Mutating a minibinder against a molybdopterin synthase sulfur carrier

The target is the sulfur carrier subunit of molybdopterin synthase from a Gammaproteobacteria bacterium. Its site combines a hydrophobic patch of strands and loops with a short helix and the C-terminal tail.

Target sequence: MSDSINIKIQYFAALREITGCACEALSVQIDSTPETVYQTLKGHYNLPNQKRLKVAINDSFCSWENILNNNDTIVFIPPVTGG

Starting minibinder, 94 residues: SVRRDQRRFRRLVRRLERLVARLARENPGDPEVQAFARYLGLLIALAKEEFRRQPGRPRRAIRNLKGSFEQALAIDGHAISSAALRRFQRALRQ

In silico complex, binder last:
Amino acid sequence: MSDSINIKIQYFAALREITGCACEALSVQIDSTPETVYQTLKGHYNLPNQKRLKVAINDSFCSWENILNNNDTIVFIPPVTGG
Amino acid sequence: SVRRDQRRFRRLVRRLERLVARLARENPGDPEVQAFARYLGLLIALAKEEFRRQPGRPRRAIRNLKGSFEQALAIDGHAISSAALRRFQRALRQ
Repeated sequence: MSDSINIKIQYFAALREITGCACEALSVQIDSTPETVYQTLKGHYNLPNQKRLKVAINDSFCSWENILNNNDTIVFIPPVTGG
Repeated sequence: SVRRDQRRFRRLVRRLERLVARLARENPGDPEVQAFARYLGLLIALAKEEFRRQPGRPRRAIRNLKGSFEQALAIDGHAISSAALRRFQRALRQ
């Protein structure tokens, strides 16, 4: 059994601007969550605090602590700031 | 009034839902457009949940929905046709 899974992140709006890309494929450890993935990404990009965002897996909103599965697609949804 | 603004919010949601569905329907073989349409659908769902939790604040729900769509279209709208972009922009104007 593999110790890693493959996931895809799709970036929109402010996050598309910050990352400079539309999507990114990652290999992450088994039992990774949106939270652990987001913290890893914050080490690479100047991303906003996760408390300001919502997260969806496969087009369904979820907890930041949900366990990810192989081939999951994650979307982080930034807040509307200043209006 | 609050009731008038609640009706405005619901009308905006219906119009945006129709435009998102149209966008997806008219671009069946374009994965970038399909992903964008799904993202716009998530923005509508968030706005509907905000409204459900605070129905007495419909102006805030309208403002947030419009702002999130405007930001998404400004940054990611290059992926869709000019005609589709204009349809969304018209819906977002009062």

The binder's helix 2 lies across target Phe12, Lys54, Ala56, Asp59, Phe61, Val75 and Ile77, while helix 3 meets target Phe12, Ala13, Arg16 and Glu17. All mutations are in the binder. Structures and binding effects alike are model predictions, and experiments might show otherwise.

Trial 1 applies G67H/S68V to the starting design, where both helix 3 residues only graze target Val80. Predicted binding is reduced. Val68 settles against target Val80, His67 brushes target Thr81, and binder Gln71 loses target Ala13. The added bulk may shift the helix, and the starting design remains the running best.

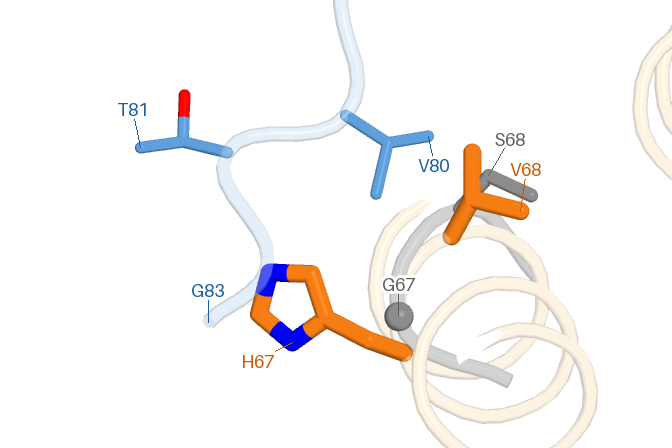
G67H/S68V beside target Val80, Thr81 and Gly83, with old side chains gray, new ones orange and target residues blue. The close-ups each come from a single predicted structure, whose polar contacts are dashed; the text counts only contacts that most of the models share.

Trial 2 is R3A/F51L, in helices 1 and 2, where neither residue holds a steady contact with the target. Applied to the running best, the pair is about binding-neutral in the prediction. Ala3 and Leu51 also stay off the interface, which probably explains the tolerance. Neither is kept.

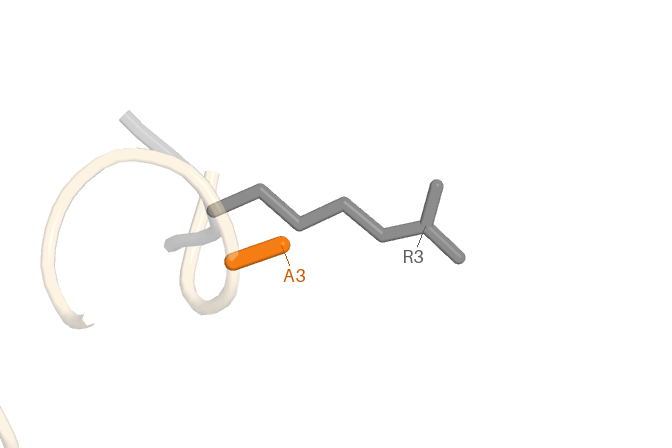
R3A, with no target residue near enough to be drawn.

Trial 3 is L42W/Q71E. Leu42 in helix 2 rests on target Ala56, Asp59, Phe61 and Ile77, and Gln71 in helix 3 on target Ala13. The variant is predicted to bind far worse and is dropped. Trp42 keeps leucine's partners and adds target Val75, which binder Tyr39 loses, while Glu71 only skims target Ala14 and Thr81. The large indole may crowd the patch.

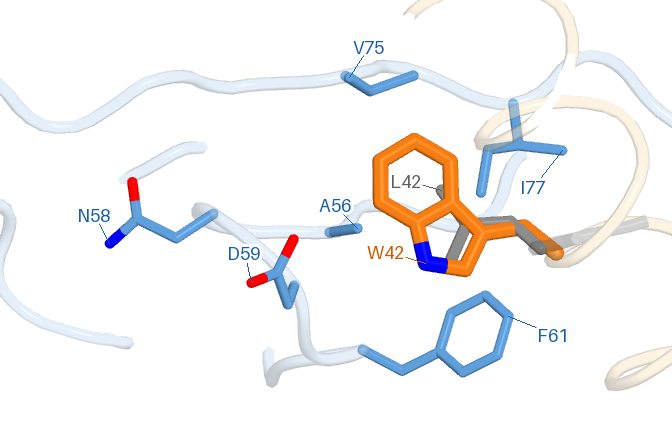
L42W among target Ala56, Asn58, Asp59, Phe61, Val75 and Ile77.

Trial 4 is A47Q/Q71E, pairing the same change at the Ala13 contact with one at Ala47, a helix 2 residue with no stable target partner. It is expected to improve binding and becomes the running best. Gln47 stays clear of the target, Glu71 lies on target Ala13, and binder Leu42 gains target Val75. The contacts explain little, especially as Glu71 sits near the like charge of target Glu17. The result does point to Trp42 as the likely problem in trial 3.

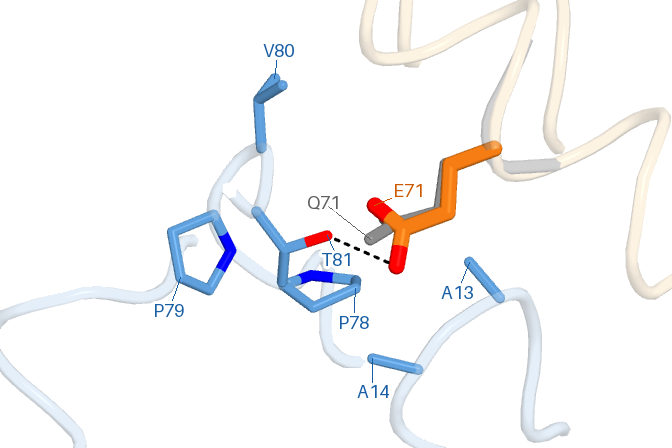
Q71E with target Ala13, Ala14, Pro78, Pro79, Val80 and Thr81.

Trial 5 is N64Q/S68H/D76H, all in helix 3. Asn64 and Ser68 graze target Val80. Asp76 lies on target Phe12, hydrogen-bonds to the Ala13 backbone and forms a salt bridge with Arg16. Relative to the running best, the mutations make a better predicted binder, and all are carried forward.

Gln64 still only brushes target Val80, but His68 packs against Pro79 and Val80. His76 keeps the Phe12 contact and backbone bond, and leans on Arg16 without the salt bridge. Binder Glu71 moves from target Ala13 to Val80 and Thr81, hydrogen-bonding to the latter's backbone and side chain. A firmer hold on the tail is a plausible cause, though no mutation can be credited alone.

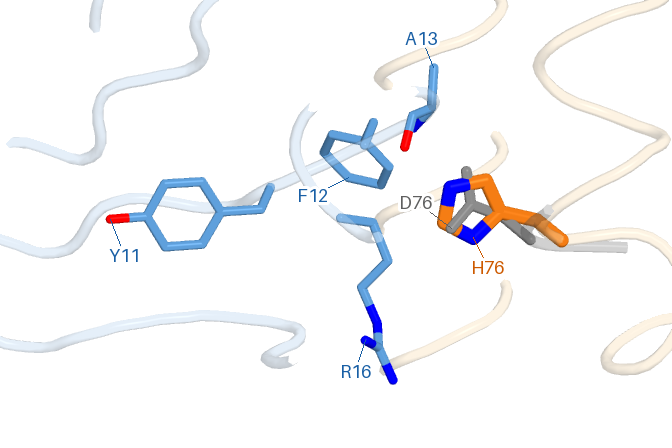
D76H next to target Tyr11, Phe12, Ala13 and Arg16.

Trial 6 is I75T/H76D. Ile75 in helix 3 covers target Ala13, Arg16 and Glu17, while His76 touches target Phe12, Ala13 and Arg16. The computed affinity roughly equals that of the running best, which stays. Thr75 keeps isoleucine's partners and adds a hydrogen bond to Glu17, and Asp76 restores the salt bridge. Unless the effects cancel, a β-branched threonine serves at 75, and either histidine or aspartate at 76.

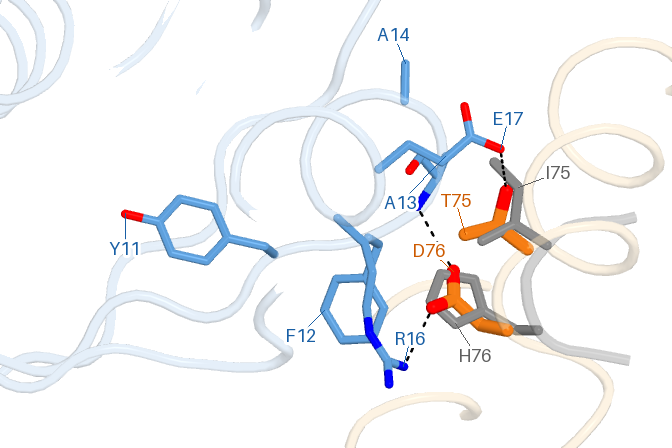
I75T/H76D facing target Tyr11, Phe12, Ala13, Ala14, Arg16 and Glu17.

Trial 7 is L46M/I75N. Leu46 in helix 2 touches target Lys54 and Phe61, and Ile75 spans target Ala13, Arg16 and Glu17. Modelled binding is reduced, so the pair is discarded. Met46 adds target Ile77. Asn75 hydrogen-bonds to target Ala13 and Arg16 but no longer packs against Arg16 or Glu17, and binder His76 loses its bond to the Ala13 backbone. The new polar contacts may not repay that disruption.

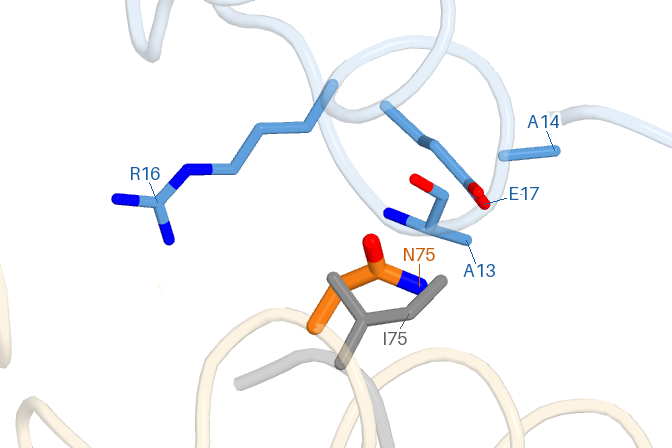
I75N near target Ala13, Ala14, Arg16 and Glu17.

Trial 8 is L46T/Q64Y/E71L. Leu46 sits on target Lys54 and Phe61, Gln64 skims Val80, and Glu71 hydrogen-bonds to Thr81. Applied to the running best, the set strongly disfavors predicted binding and is not kept. The shorter Thr46 loses target Phe61. Tyr64 spreads over target Val80, Thr81 and Gly82, but Leu71, whose side chain cannot hydrogen-bond, turns to Ala13. Binder Leu42 and His68 also shed contacts, so gains along the tail seem outweighed by losses in several places.

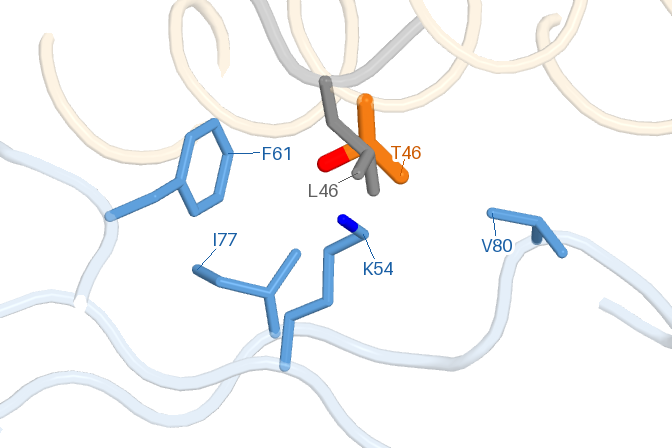
L46T with target Lys54, Phe61, Ile77 and Val80.

Trial 9 is L43P/E71M/I75Y. Leu43 in helix 2 grazes target Ile77, Glu71 holds Val80 and Thr81, and Ile75 covers Ala13, Arg16 and Glu17. The variant is predicted to bind worse and is set aside. Pro43 has no steady contact, Met71 trades the Thr81 bonds for target Pro78, and Tyr75 lies on target Ala13 and Ala14. Proline may also distort helix 2, consistent with binder Tyr39 losing target Ile77.

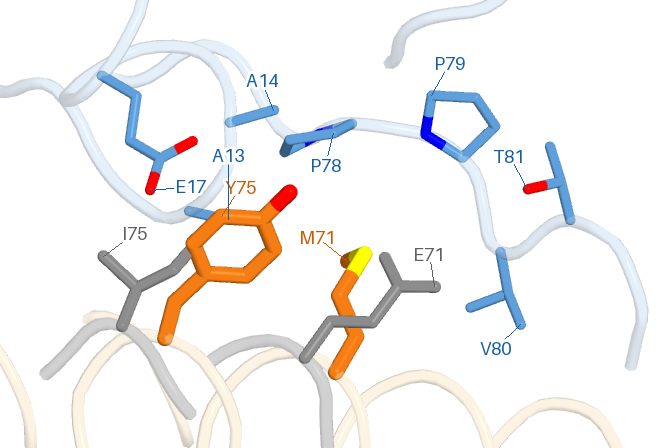
I75Y/E71M beside target Ala13, Ala14, Glu17 and Pro78 through Thr81.

Trial 10 is L43K/I75H, again replacing the light touch on target Ile77 and the cover over Ala13, Arg16 and Glu17. It is expected to weaken binding greatly and is dropped. Lys43 reaches target Ile77 and hydrogen-bonds to the Pro78 backbone. His75 bonds to target Glu17 but leaves Arg16, while binder His68 and Glu71 lose target Pro79 and Val80, respectively. Burying a lysine charge or loosening the tail could each be costly.

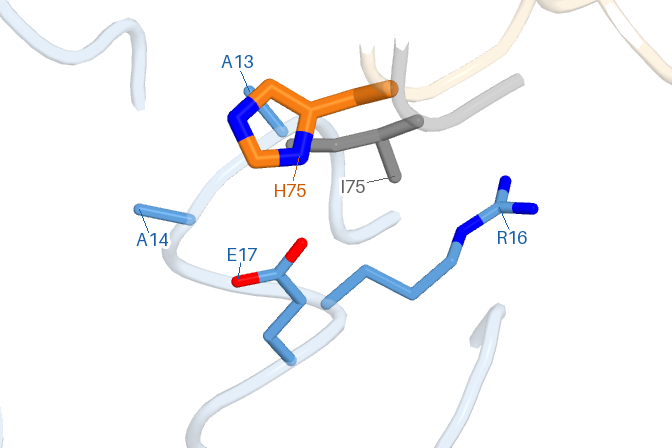
I75H with target Ala13, Ala14, Arg16 and Glu17.

Trial 11 is Y39S/E50Q/H68V. In helix 2, Tyr39 spans target Phe12, Val75 and Ile77, and Glu50 brushes Lys54. His68 rests on target Pro79 and Val80. These mutations make a far poorer predicted binder than the running best and are rejected. The model cannot place the variant reliably, so new contacts are unknown. Losing the tyrosine ring from the hydrophobic patch is a likely contributor.

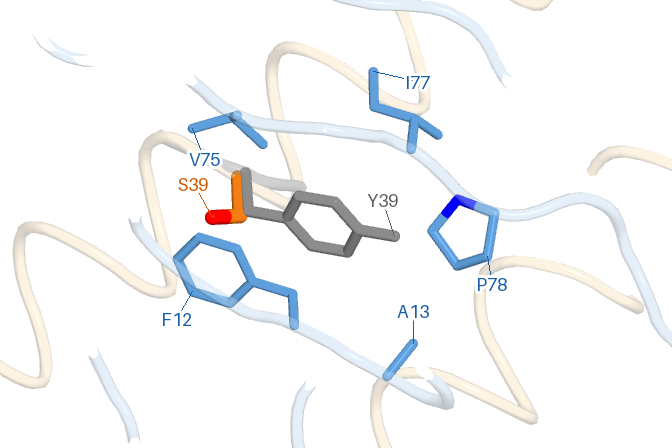
Y39S, laid onto the earlier design's pose, with target Phe12, Ala13, Val75, Ile77 and Pro78.

Trial 12 is Y39A/G67I/E71K. Tyr39 bridges target Phe12, Val75 and Ile77, Gly67 grazes Val80, and Glu71 bonds to Thr81. The computed affinity trails far behind that of the running best, which stays. Ala39 reaches only target Phe12, Ile67 packs against Val80, and Lys71 finds no lasting partner. Binder Leu43 and Ala72 close in on target Phe12, but apparently cannot make up for the missing ring and hydrogen bonds.

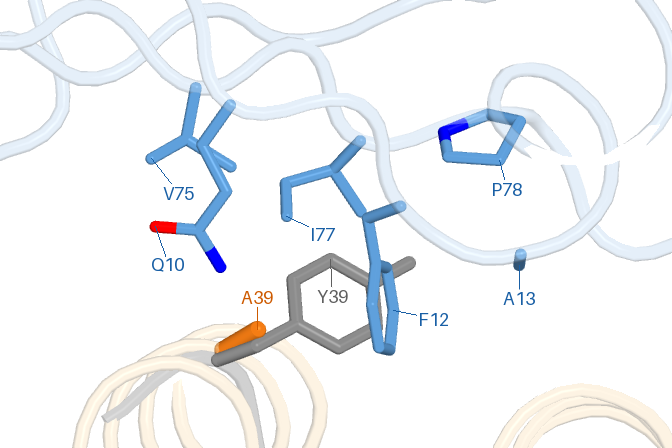
Y39A among target Gln10, Phe12, Ala13, Val75, Ile77 and Pro78.

Trial 13 is A35R/L42I, both in helix 2. Ala35 lightly touches target Gln10 and Phe12, and Leu42 nests among target Ala56, Asp59, Phe61, Val75 and Ile77. Predicted binding is sharply reduced, and neither is kept. Arg35 presses on target Gln10 and Phe12 but nears the like charge of Lys8. Ile42 loses target Phe61 and Val75, and binder Tyr39 loses Ile77. Repulsion and isoleucine's different branching may both contribute.

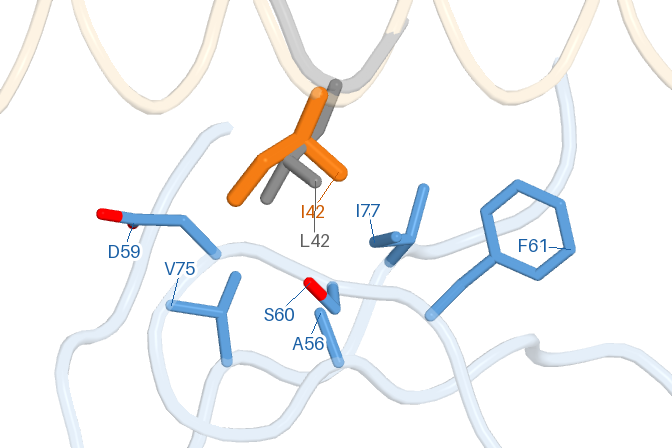
L42I with target Ala56, Asp59, Ser60, Phe61, Val75 and Ile77.

Trial 14 is A35Q/R38I/E71D. Ala35 grazes target Gln10 and Phe12, Arg38 in helix 2 forms a salt bridge with Asp59, and Glu71 holds Val80 and Thr81. The set is predicted to be about binding-neutral, leaving the running best in place. Gln35 rests on target Gln10, Ile38 touches Asp59 without a charge pair, and Asp71 leaves Val80 but keeps the Thr81 hydrogen bonds. The salt bridge seems dispensable here, and a shorter acid adequate at 71.

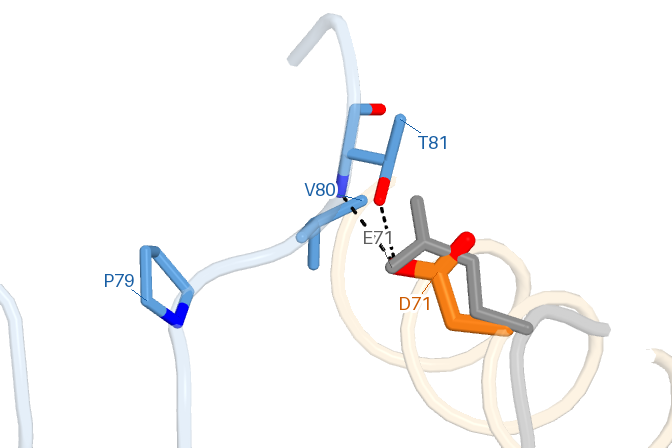
E71D beside target Pro79, Val80 and Thr81.

Trial 15 is F36L/L42K. Phe36 in helix 2 lies against target Phe12, and Leu42 fills the patch between target Ala56, Phe61 and Ile77. The variant binds far worse in the prediction and is discarded. Leu36 scarcely reaches target Phe12. Lys42 gains a salt bridge with target Asp59 but loses Phe61. That charge pair probably cannot repay lost aromatic packing and a charge on a hydrophobic surface.

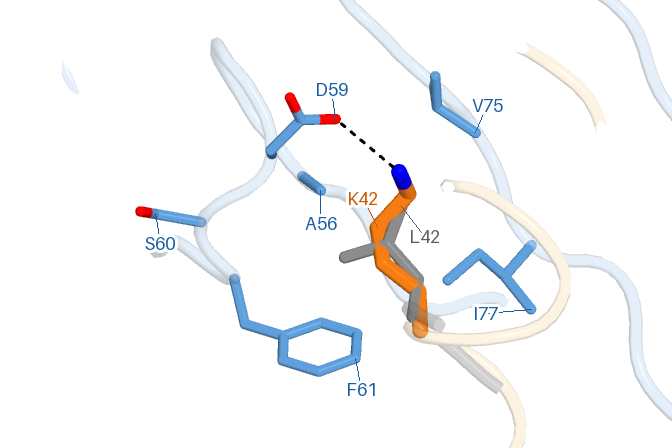
L42K among target Ala56, Asp59, Ser60, Phe61, Val75 and Ile77.

Trial 16 is A35T/L42Y, changing the residue that brushes target Gln10 and Phe12 along with the leucine in the hydrophobic patch. It is expected to weaken binding severely and is dropped. No trustworthy pose emerges, so contacts offer no explanation. Tyrosine may be too large here, as tryptophan appears to be.

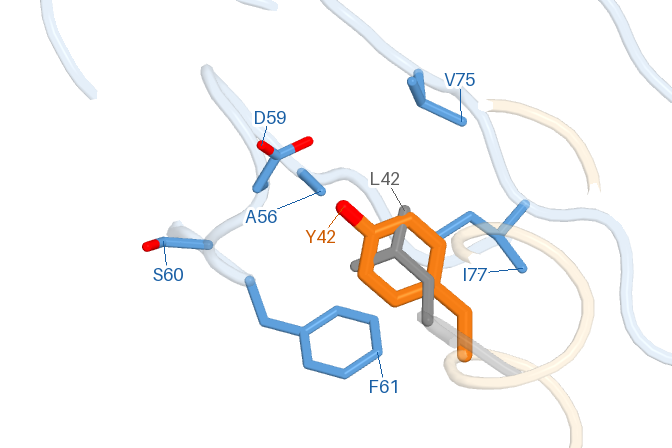
L42Y with target Ala56, Asp59, Ser60, Phe61, Val75 and Ile77.

Trial 17 is R38N/L42F/I75H. Arg38 pairs with target Asp59, Leu42 occupies the adjoining patch, and Ile75 covers target Ala13, Arg16 and Glu17. The mutations make a much poorer predicted binder than the running best and are not kept. Asn38 hydrogen-bonds to target Asp59, and Phe42 retains all of leucine's partners. His75 again leaves target Arg16, and binder Glu71 loses Val80, as in trial 10. His75 is therefore suspect, though Phe42 may fit poorly despite its contacts.

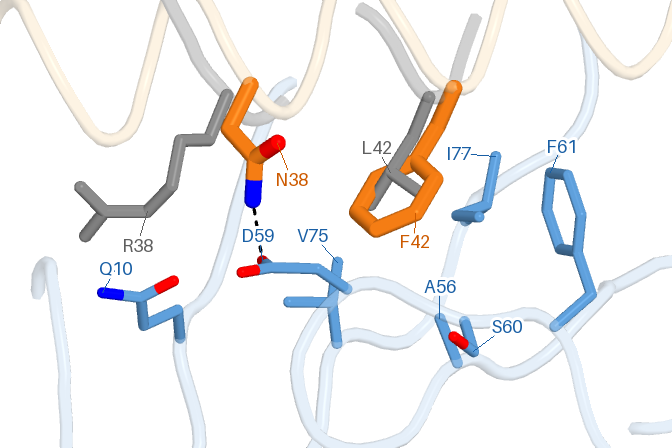
L42F/R38N near target Gln10, Ala56, Asp59, Ser60, Phe61, Val75 and Ile77.

Trial 18 is R38Y/L42I/I75Y, replacing the same salt bridge to target Asp59, leucine in the patch and cover over Ala13, Arg16 and Glu17. The computed affinity falls far short of that of the running best, which stays. Tyr38 reaches target Gln10 and bonds to the Asp59 backbone, but Ile42 loses Ala56 and Tyr75 loses Arg16. Binder Tyr39 slips off target Ile77, and Glu71 loses Val80 and the Thr81 backbone bond. Both helices appear less well seated.

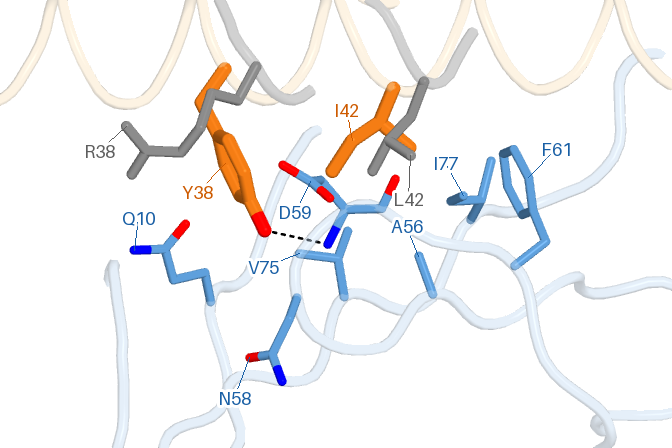
L42I/R38Y with target Gln10, Ala56, Asn58, Asp59, Phe61, Val75 and Ile77.

The overall best is the trial 5 design, carrying A47Q/N64Q/S68H/Q71E/D76H. It is predicted to bind far better than the start, with a confidently modelled interface.

Final sequence: SVRRDQRRFRRLVRRLERLVARLARENPGDPEVQAFARYLGLLIALQKEEFRRQPGRPRRAIRQLKGHFEEALAIHGHAISSAALRRFQRALRQ

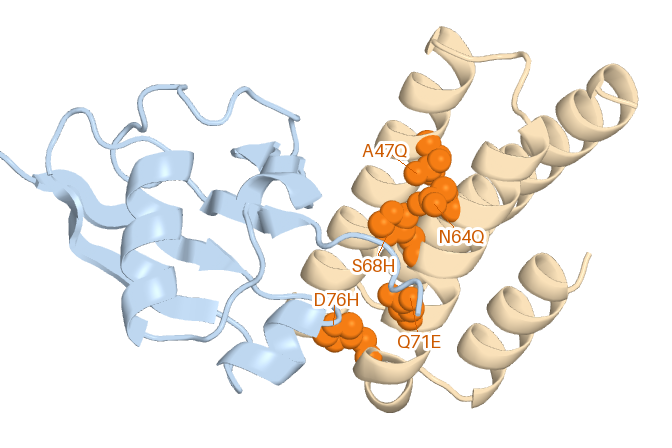
The final complex, with the target pale blue, the binder pale orange and side chains that differ from the start as orange spheres.

The predictions favor a hydrophobic core on binder helix 2: Tyr39 across target Phe12, Val75 and Ile77, and Leu42 among Ala56, Asp59, Phe61, Val75 and Ile77. Binder Phe36 and Leu46 flank it, on target Phe12 and Phe61 respectively. Every variant replacing Tyr39 or Leu42 is predicted to bind far worse, although each carries other mutations. Binder Arg38 pairs with target Asp59 but appears replaceable.

On helix 3, the predictions favor His68 against target Pro79 and Val80, and an acid at 71 that hydrogen-bonds to target Thr81. Binder position 75 suits isoleucine or threonine over target Ala13, Arg16 and Glu17, and position 76 suits histidine or aspartate bonded to the Ala13 backbone. With the same caution about combined mutations, the changes to avoid are small residues at 39, aromatic, charged or β-branched ones at 42, proline or lysine at 43, hydrophobic or positive ones at 71, and rings or asparagine at 75.